Engineer: The target is an anti-sigma factor antagonist from Chloroflexota: MEMKTRLVDKVNIIDISGRLDANTVAPVAAWLEQMTTKPGCRVLVNLSETIFVDSTGLATLVQGMKRSQQHQGEIYLCGMRRSVYMTFELTRLDKAFTIFADEEHALKAFAK

The starting nanobody, numbered sequentially along its chain, is: QVQLVESGGGLVQAGGSLRLSCAASESLSNFNTIGWFRQAPGPEREFVATITSIDGSTYYRNSVKGRFTISRDNAKNTVYLQMNNMKPEDTAVYYCAALNGHVVGDPEFYRYWGQGTQVTVSS

Here is the predicted structure of the unmutated complex.
Amino acid sequence: MEMKTRLVDKVNIIDISGRLDANTVAPVAAWLEQMTTKPGCRVLVNLSETIFVDSTGLATLVQGMKRSQQHQGEIYLCGMRRSVYMTFELTRLDKAFTIFADEEHALKAFAK
Amino acid sequence: QVQLVESGGGLVQAGGSLRLSCAASESLSNFNTIGWFRQAPGPEREFVATITSIDGSTYYRNSVKGRFTISRDNAKNTVYLQMNNMKPEDTAVYYCAALNGHVVGDPEFYRYWGQGTQVTVSS
């Protein structure tokens, strides 16, 4: 798993490459905690290079979303492959997150 | 089971307007996301606009933002796409689509599709 972090137009972006699972989640969880405790946070998780997410990865994303909401912020997801989306669908998390086709769509949604 | 029926397509001059309608066979509140996609000759269906049921949030393809407006009429179970200042590049078959999930811009994830309505914009 590789992660890159960026700031674009006041949106904190994390790009996750490879697997987001119990063995790889720790640095992502730490970054999300740091970003989602900021008041009015705007966080984008770019999953375009993510090939797999397990239950620990899902739980980490859910915790980030809940924390962002507690601080009047927002977390969006983008670029999800069909195989990864199926994991969200089976757990009904596709109804909980707002998922965009790509980063461009997500950034425009934050600019509203 | 779920049926979506588009109407309102046709021929329009560049700079003109059209309004598309999408009638759903059940309450619009039964879907998390409803939207419009289009397919021009050649590549895949592309995102045009969506509206979410939870808060009524709208999302637009960049090239149509400011020209197109998506709206809904819950009493009629109908979603509309008002298309103003139309351009030849807007020529396509327009599809209404719906999903019990919150995905914006990716047609691959939409479950329910209408049959499409042709929109042609002449120079």

Analyst: Every structure and change in binding described here is predicted, not measured.

Engineer: Is the binder's V104→K mutant predicted to improve on the starting sequence?

Analyst: No, it is a predicted step backward. Neither version of this CDR3 residue gives a reliable placement on the target, so contacts cannot explain the loss. The starting design remains the parent sequence, the one each new mutant is made from and compared with.

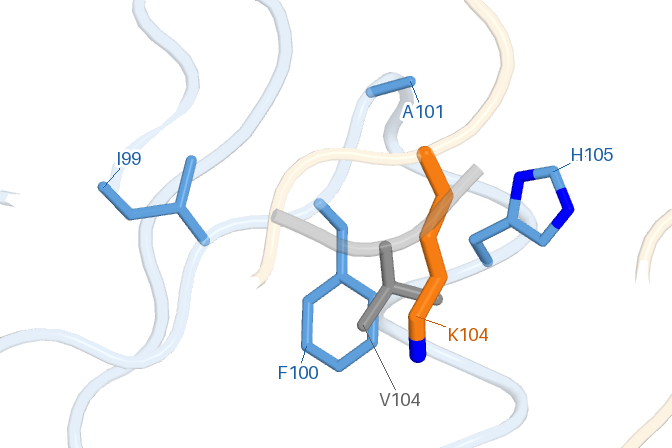
V104→K, with the old side chain in gray, the new one in orange, and target residues I99, F100, A101 and H105 in blue. Only one of the repeated predictions is pictured each time, with dashes for its possible hydrogen bonds; only those that persist from model to model count as bonds in the text.

Engineer: What is the expected outcome of G105→M, next along CDR3?

Analyst: Diminished binding is expected. Methionine adds a long nonpolar side chain where glycine has none, but the binding geometry is uncertain with either.

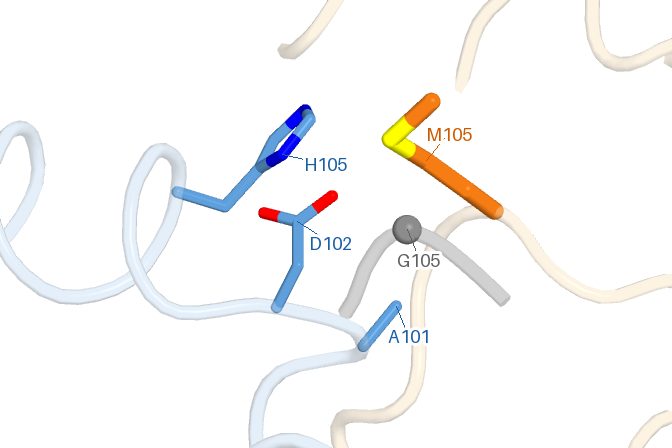
G105→M, shown with target residues A101, D102 and H105.

Engineer: Is G101→N, also in CDR3, worth synthesizing for tighter binding?

Analyst: No, it is predicted to bind worse. Losing glycine may restrict the loop, though there is no dependable complex to check that against.

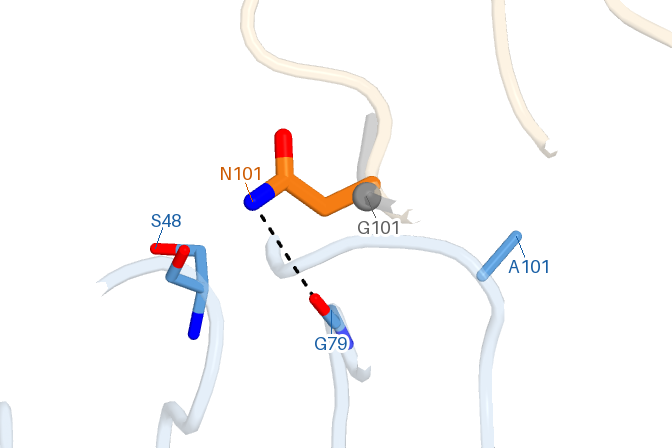
G101→N, with the old binder laid onto the new pose, beside target residues S48, G79 and A101.

Engineer: Gain, loss or no change from V103→D?

Analyst: A predicted loss. A nonpolar CDR3 side chain becomes a charged one, and the binder still has no settled position from which to read a cause.

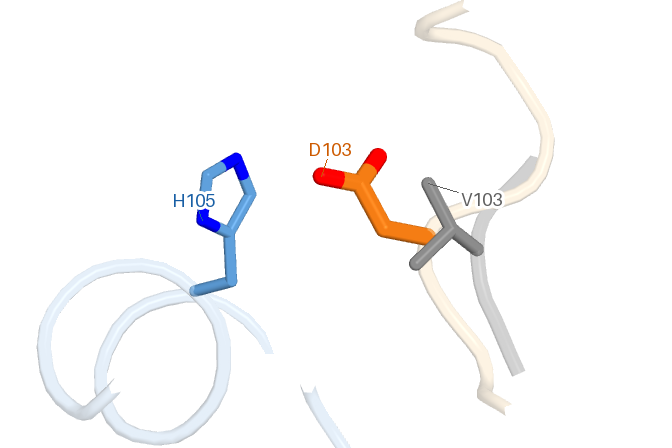
V103→D, with the old binder laid onto the new pose, beside target H105.

Engineer: Is the binder worse than the parent sequence after R111→H?

Analyst: No, it is predicted to bind about the same. Shortening this CDR3 side chain and removing most of its charge leaves the placement unresolved. The parent sequence keeps arginine.

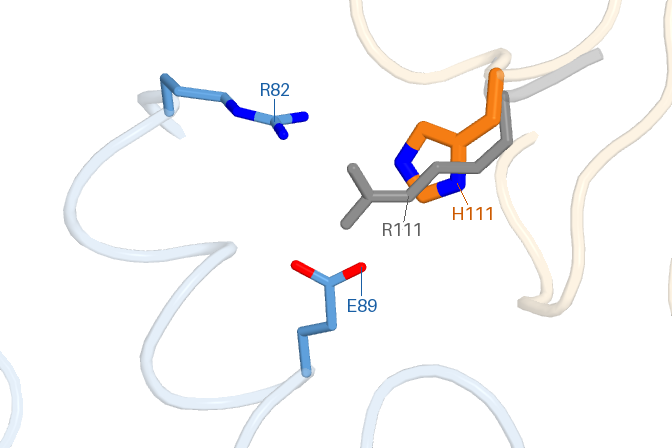
R111→H, shown with target residues R82 and E89.

Engineer: Is G105→N predicted to be an improvement?

Analyst: Yes, a large one. The binder now has a well-defined pose, in which N105 hydrogen-bonds to the backbone of target A101 and to target H105, also resting against that histidine. Since methionine fares poorly here, the benefit probably comes from the compact amide's hydrogen bonding more than from filling space. This mutant becomes the parent sequence.

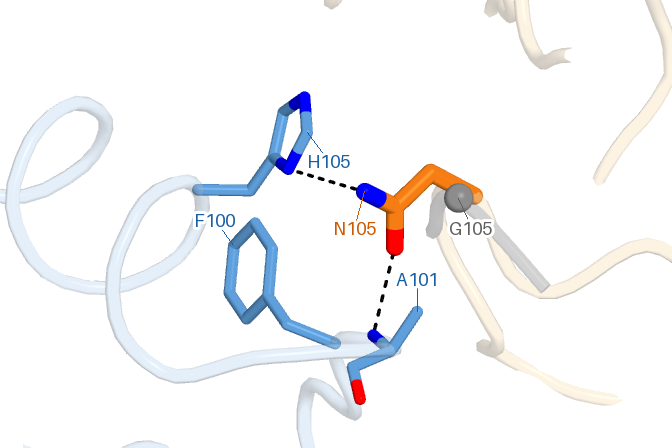
G105→N, shown with target residues F100, A101 and H105.

Engineer: What should I expect from N100→R in CDR3?

Analyst: Much weaker predicted binding. N100 only grazes target D94 and K95, yet with arginine the pose becomes unreliable. A long, positive side chain may sit poorly near K95, but such light contacts do not readily explain so large a loss.

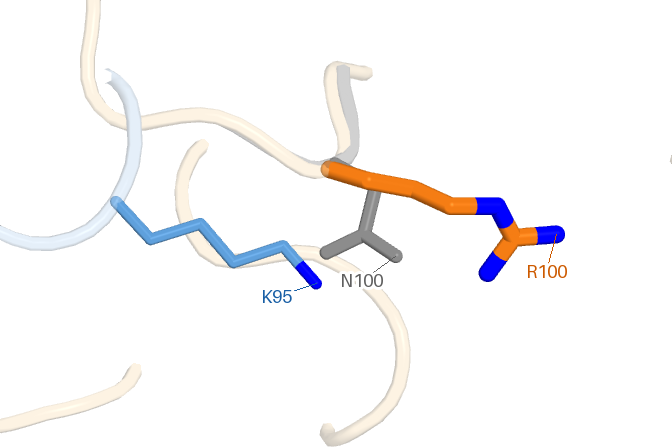
N100→R, shown with target K95.

Engineer: Would V104→A be worth making if I want a tighter binder?

Analyst: No, it is predicted to bind far worse. The binder's V104 pairs its backbone with that of target I99 and leans against target F100. With alanine, no trustworthy pose remains. Alanine has the same backbone groups, so the missing nonpolar bulk against F100 is the likelier cause.

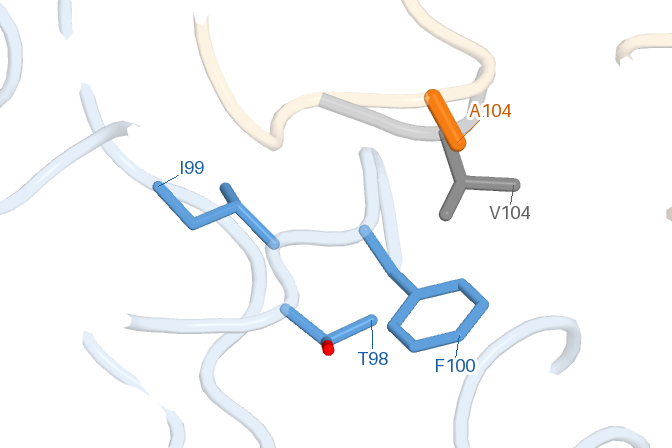
V104→A, with the mutant laid onto the earlier pose, beside target residues T98, I99 and F100.

Engineer: Does F109→W in CDR3 bring a gain, a loss or no change?

Analyst: A large predicted loss. The binder's F109 lies against target R82 and Y85, where a phenyl ring suits the arginine's flat surface and the aromatic tyrosine. Tryptophan leaves the placement uncertain, perhaps because its double ring is too big.

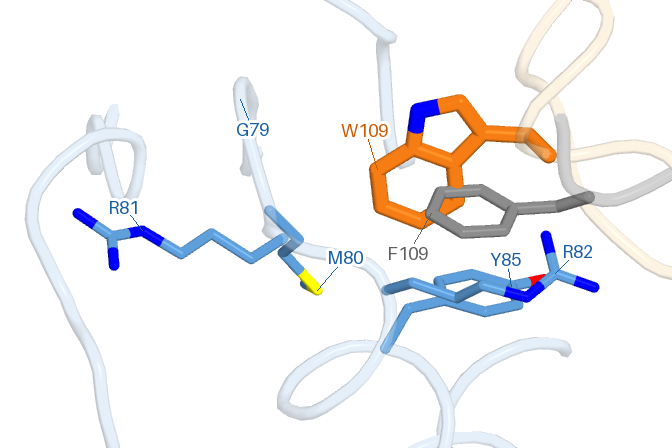
F109→W, shown with target residues M80, R81, R82 and Y85.

Engineer: Does Y59→P, in CDR2, make a worse binder than the parent sequence?

Analyst: Yes, far worse in the prediction. The binder's Y59 rests on target F100, and the proline mutant has no clear docking position. Proline both removes the aromatic ring and constrains the backbone, and either could be responsible.

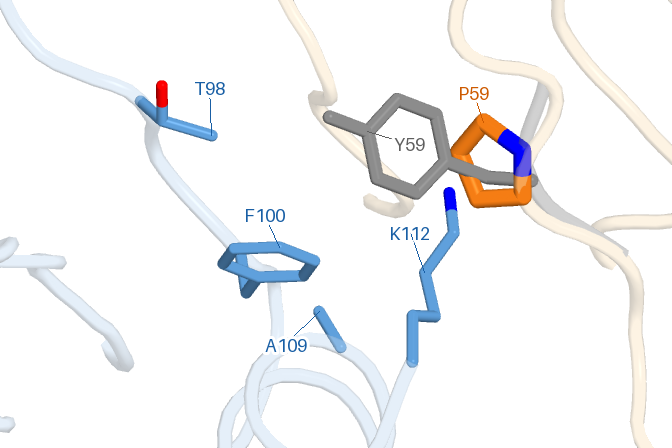
Y59→P, with the mutant laid onto the earlier pose, beside target residues T98, F100, A109 and K112.

Engineer: Back in CDR3, is H102→L predicted to improve on the parent sequence?

Analyst: No, it is a large predicted step backward. The binder's H102 makes backbone-to-backbone hydrogen bonds with target D94 and I99 and nestles against K95 and T98. It also hydrogen-bonds to T98 and the backbone of F97. Leucine's side chain cannot hydrogen-bond, which may be why the pose is no longer dependable.

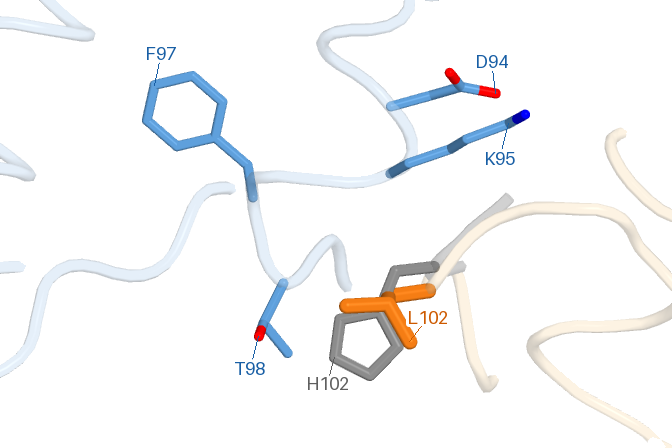
H102→L, with the mutant laid onto the earlier pose, beside target residues D94, K95, F97 and T98.

Engineer: What is the expected binding outcome of F109→Y?

Analyst: Greatly diminished binding is expected. Tyrosine adds only a hydroxyl to the ring that meets target R82 and Y85, yet the complex becomes uncertain. The site may lack room for that group or a partner to satisfy it.

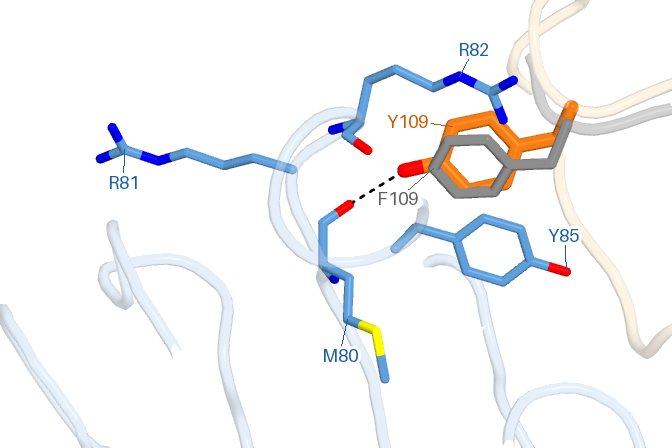
F109→Y, shown with target residues M80, R81, R82 and Y85.

Engineer: Is V104→I worth synthesizing for tighter binding?

Analyst: Yes, likely so, as predicted binding is far better. Isoleucine keeps the backbone pairing with target I99 and the contact with F100, and also reaches T98. Elsewhere, the binder's framework residue N62 gains a hydrogen bond to target E104. Given the losses with alanine and lysine, this position seems to favor a sizeable nonpolar side chain. I104 joins N105 in the parent sequence.

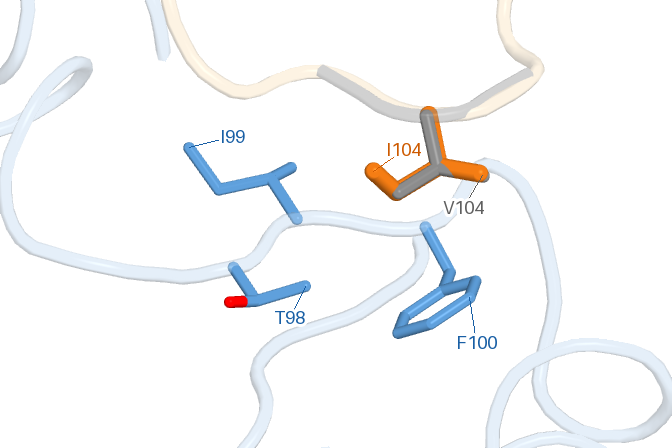
V104→I, shown with target residues T98, I99 and F100.

Engineer: Gain, loss or no change from D106→A in CDR3?

Analyst: A predicted gain. Both residues sit against target A101, but with alanine the binder's neighboring N105 adds a hydrogen bond to target D102. Removing a negative charge near that aspartate may let the loop settle more favorably. A106 is carried into the parent sequence.

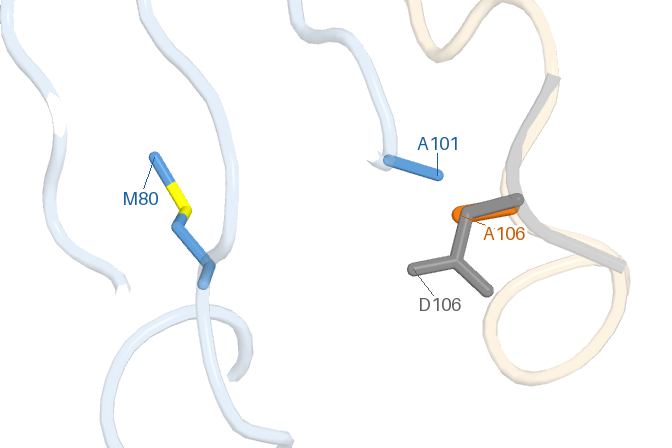
D106→A, shown with target residues M80 and A101.

Engineer: Is the binder worse than this parent sequence after H102→F?

Analyst: Yes, it is predicted to bind far worse. Histidine fits against target K95 and T98 and hydrogen-bonds to T98, whereas phenylalanine gives no reliable pose. An aromatic ring alone appears insufficient without histidine's polar nitrogens or smaller size.

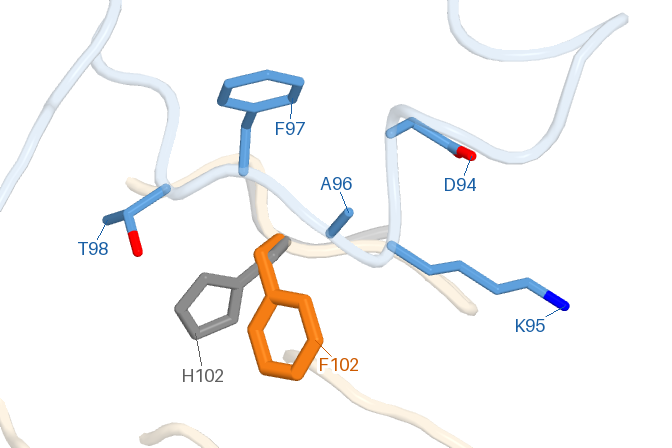
H102→F, shown with target residues D94 through T98.

Engineer: Is F109→L predicted to be an improvement?

Analyst: No, the prediction is a step backward. Leucine still meets target R82 and Y85 but gives up the contact with M80 that phenylalanine has in this parent sequence. The bond from binder N105 to target D102 also disappears. Leucine probably fills the patch less completely than a flat ring.

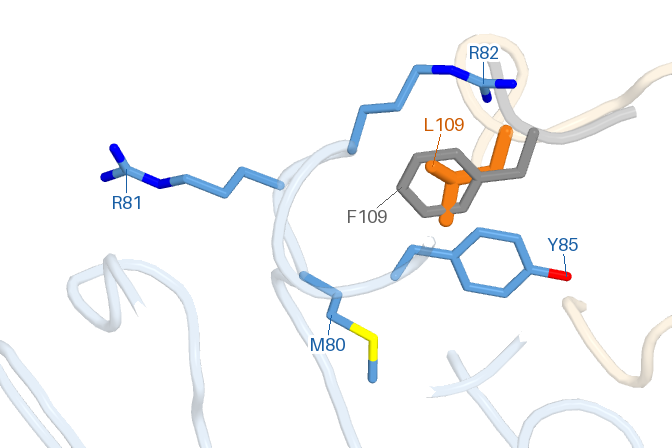
F109→L, shown with target residues M80, R81, R82 and Y85.

Engineer: What is expected from N100→R now that the parent sequence carries I104 and A106?

Analyst: Diminished predicted binding, though less severely than before. Asparagine brushes target D94 and K95, while arginine brushes only K95. The pose survives this time, possibly because the rest of the loop is better anchored. Charge repulsion remains a plausible but unproven cause.

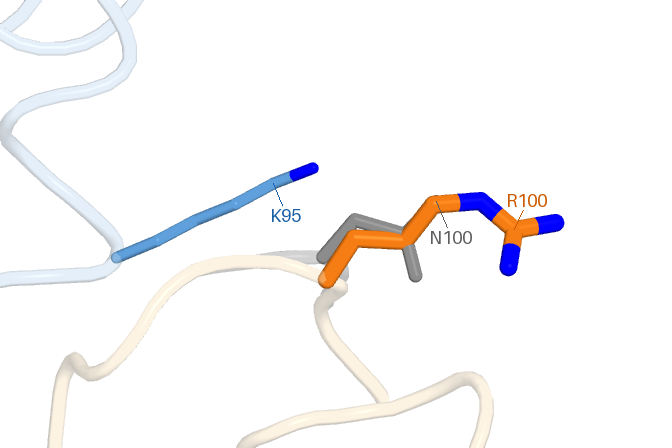
N100→R, shown beside target K95.

Engineer: Is E108→Q, in CDR3, worth making for a tighter binder?

Analyst: Probably not, as predicted binding looks unchanged. Both residues hydrogen-bond to target R82 through their own backbone, which may explain why the side chain's charge matters little. The parent sequence keeps glutamate.

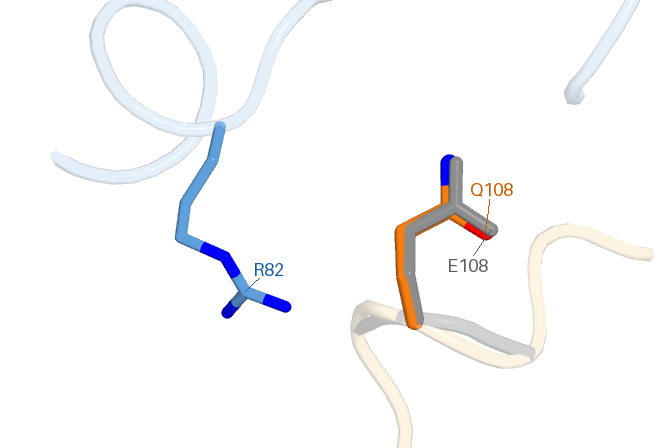
E108→Q, shown with target R82.

Engineer: Does H102→V leave the binder worse than the parent sequence?

Analyst: Yes, predicted binding is far worse. Valine preserves the backbone bonds with target D94 and I99 and still touches K95 and T98, but the hydrogen bond to T98 is gone. Together with the leucine and phenylalanine mutants, this suggests that histidine's polar side chain matters even when the backbone stays paired.

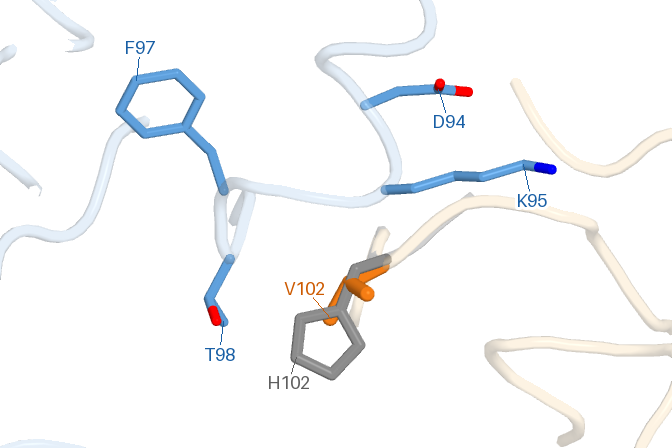
H102→V, shown with target residues D94, K95, F97 and T98.

Engineer: Which design comes out best overall?

Analyst: The one carrying V104→I, G105→N and D106→A, which has a confidently modelled interface and is predicted to bind far better than the start: QVQLVESGGGLVQAGGSLRLSCAASESLSNFNTIGWFRQAPGPEREFVATITSIDGSTYYRNSVKGRFTISRDNAKNTVYLQMNNMKPEDTAVYYCAALNGHVINAPEFYRYWGQGTQVTVSS

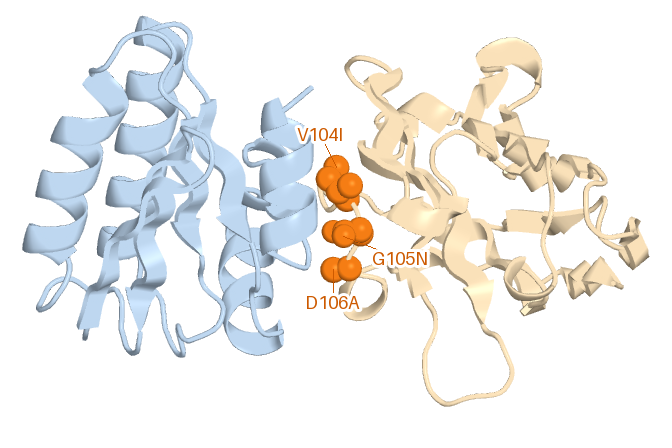
The whole final complex, with the target in pale blue, the binder in pale orange and the side chains that differ from the start as orange spheres.

Engineer: What does this target want from a binder?

Analyst: The predictions favor a CDR3 that pairs its backbone with the target's strand at I99, through binder positions 102 and 104. Around that pairing, they favor histidine at 102 to hydrogen-bond with target T98, isoleucine at 104 to cover T98 and F100, and asparagine at 105 to bond with A101, D102 and H105. Small, neutral alanine is preferred to aspartate at 106, and phenylalanine at 109 best suits target M80, R82 and Y85.

Binder Y59 supports this core against target F100 and A109 and looks worth keeping. The final model also places binder V103 against target Y85 and I99, bonds binder N62 to target E104 and K108, and forms a salt bridge between binder R111 and target E89, though no substitution tests those contacts in the settled pose.

The predictions disfavor arginine at 100, proline at 59, alanine or lysine at 104, and methionine at 105. They also argue strongly against replacing histidine at 102 with a nonpolar side chain or enlarging the ring at 109, even by a hydroxyl.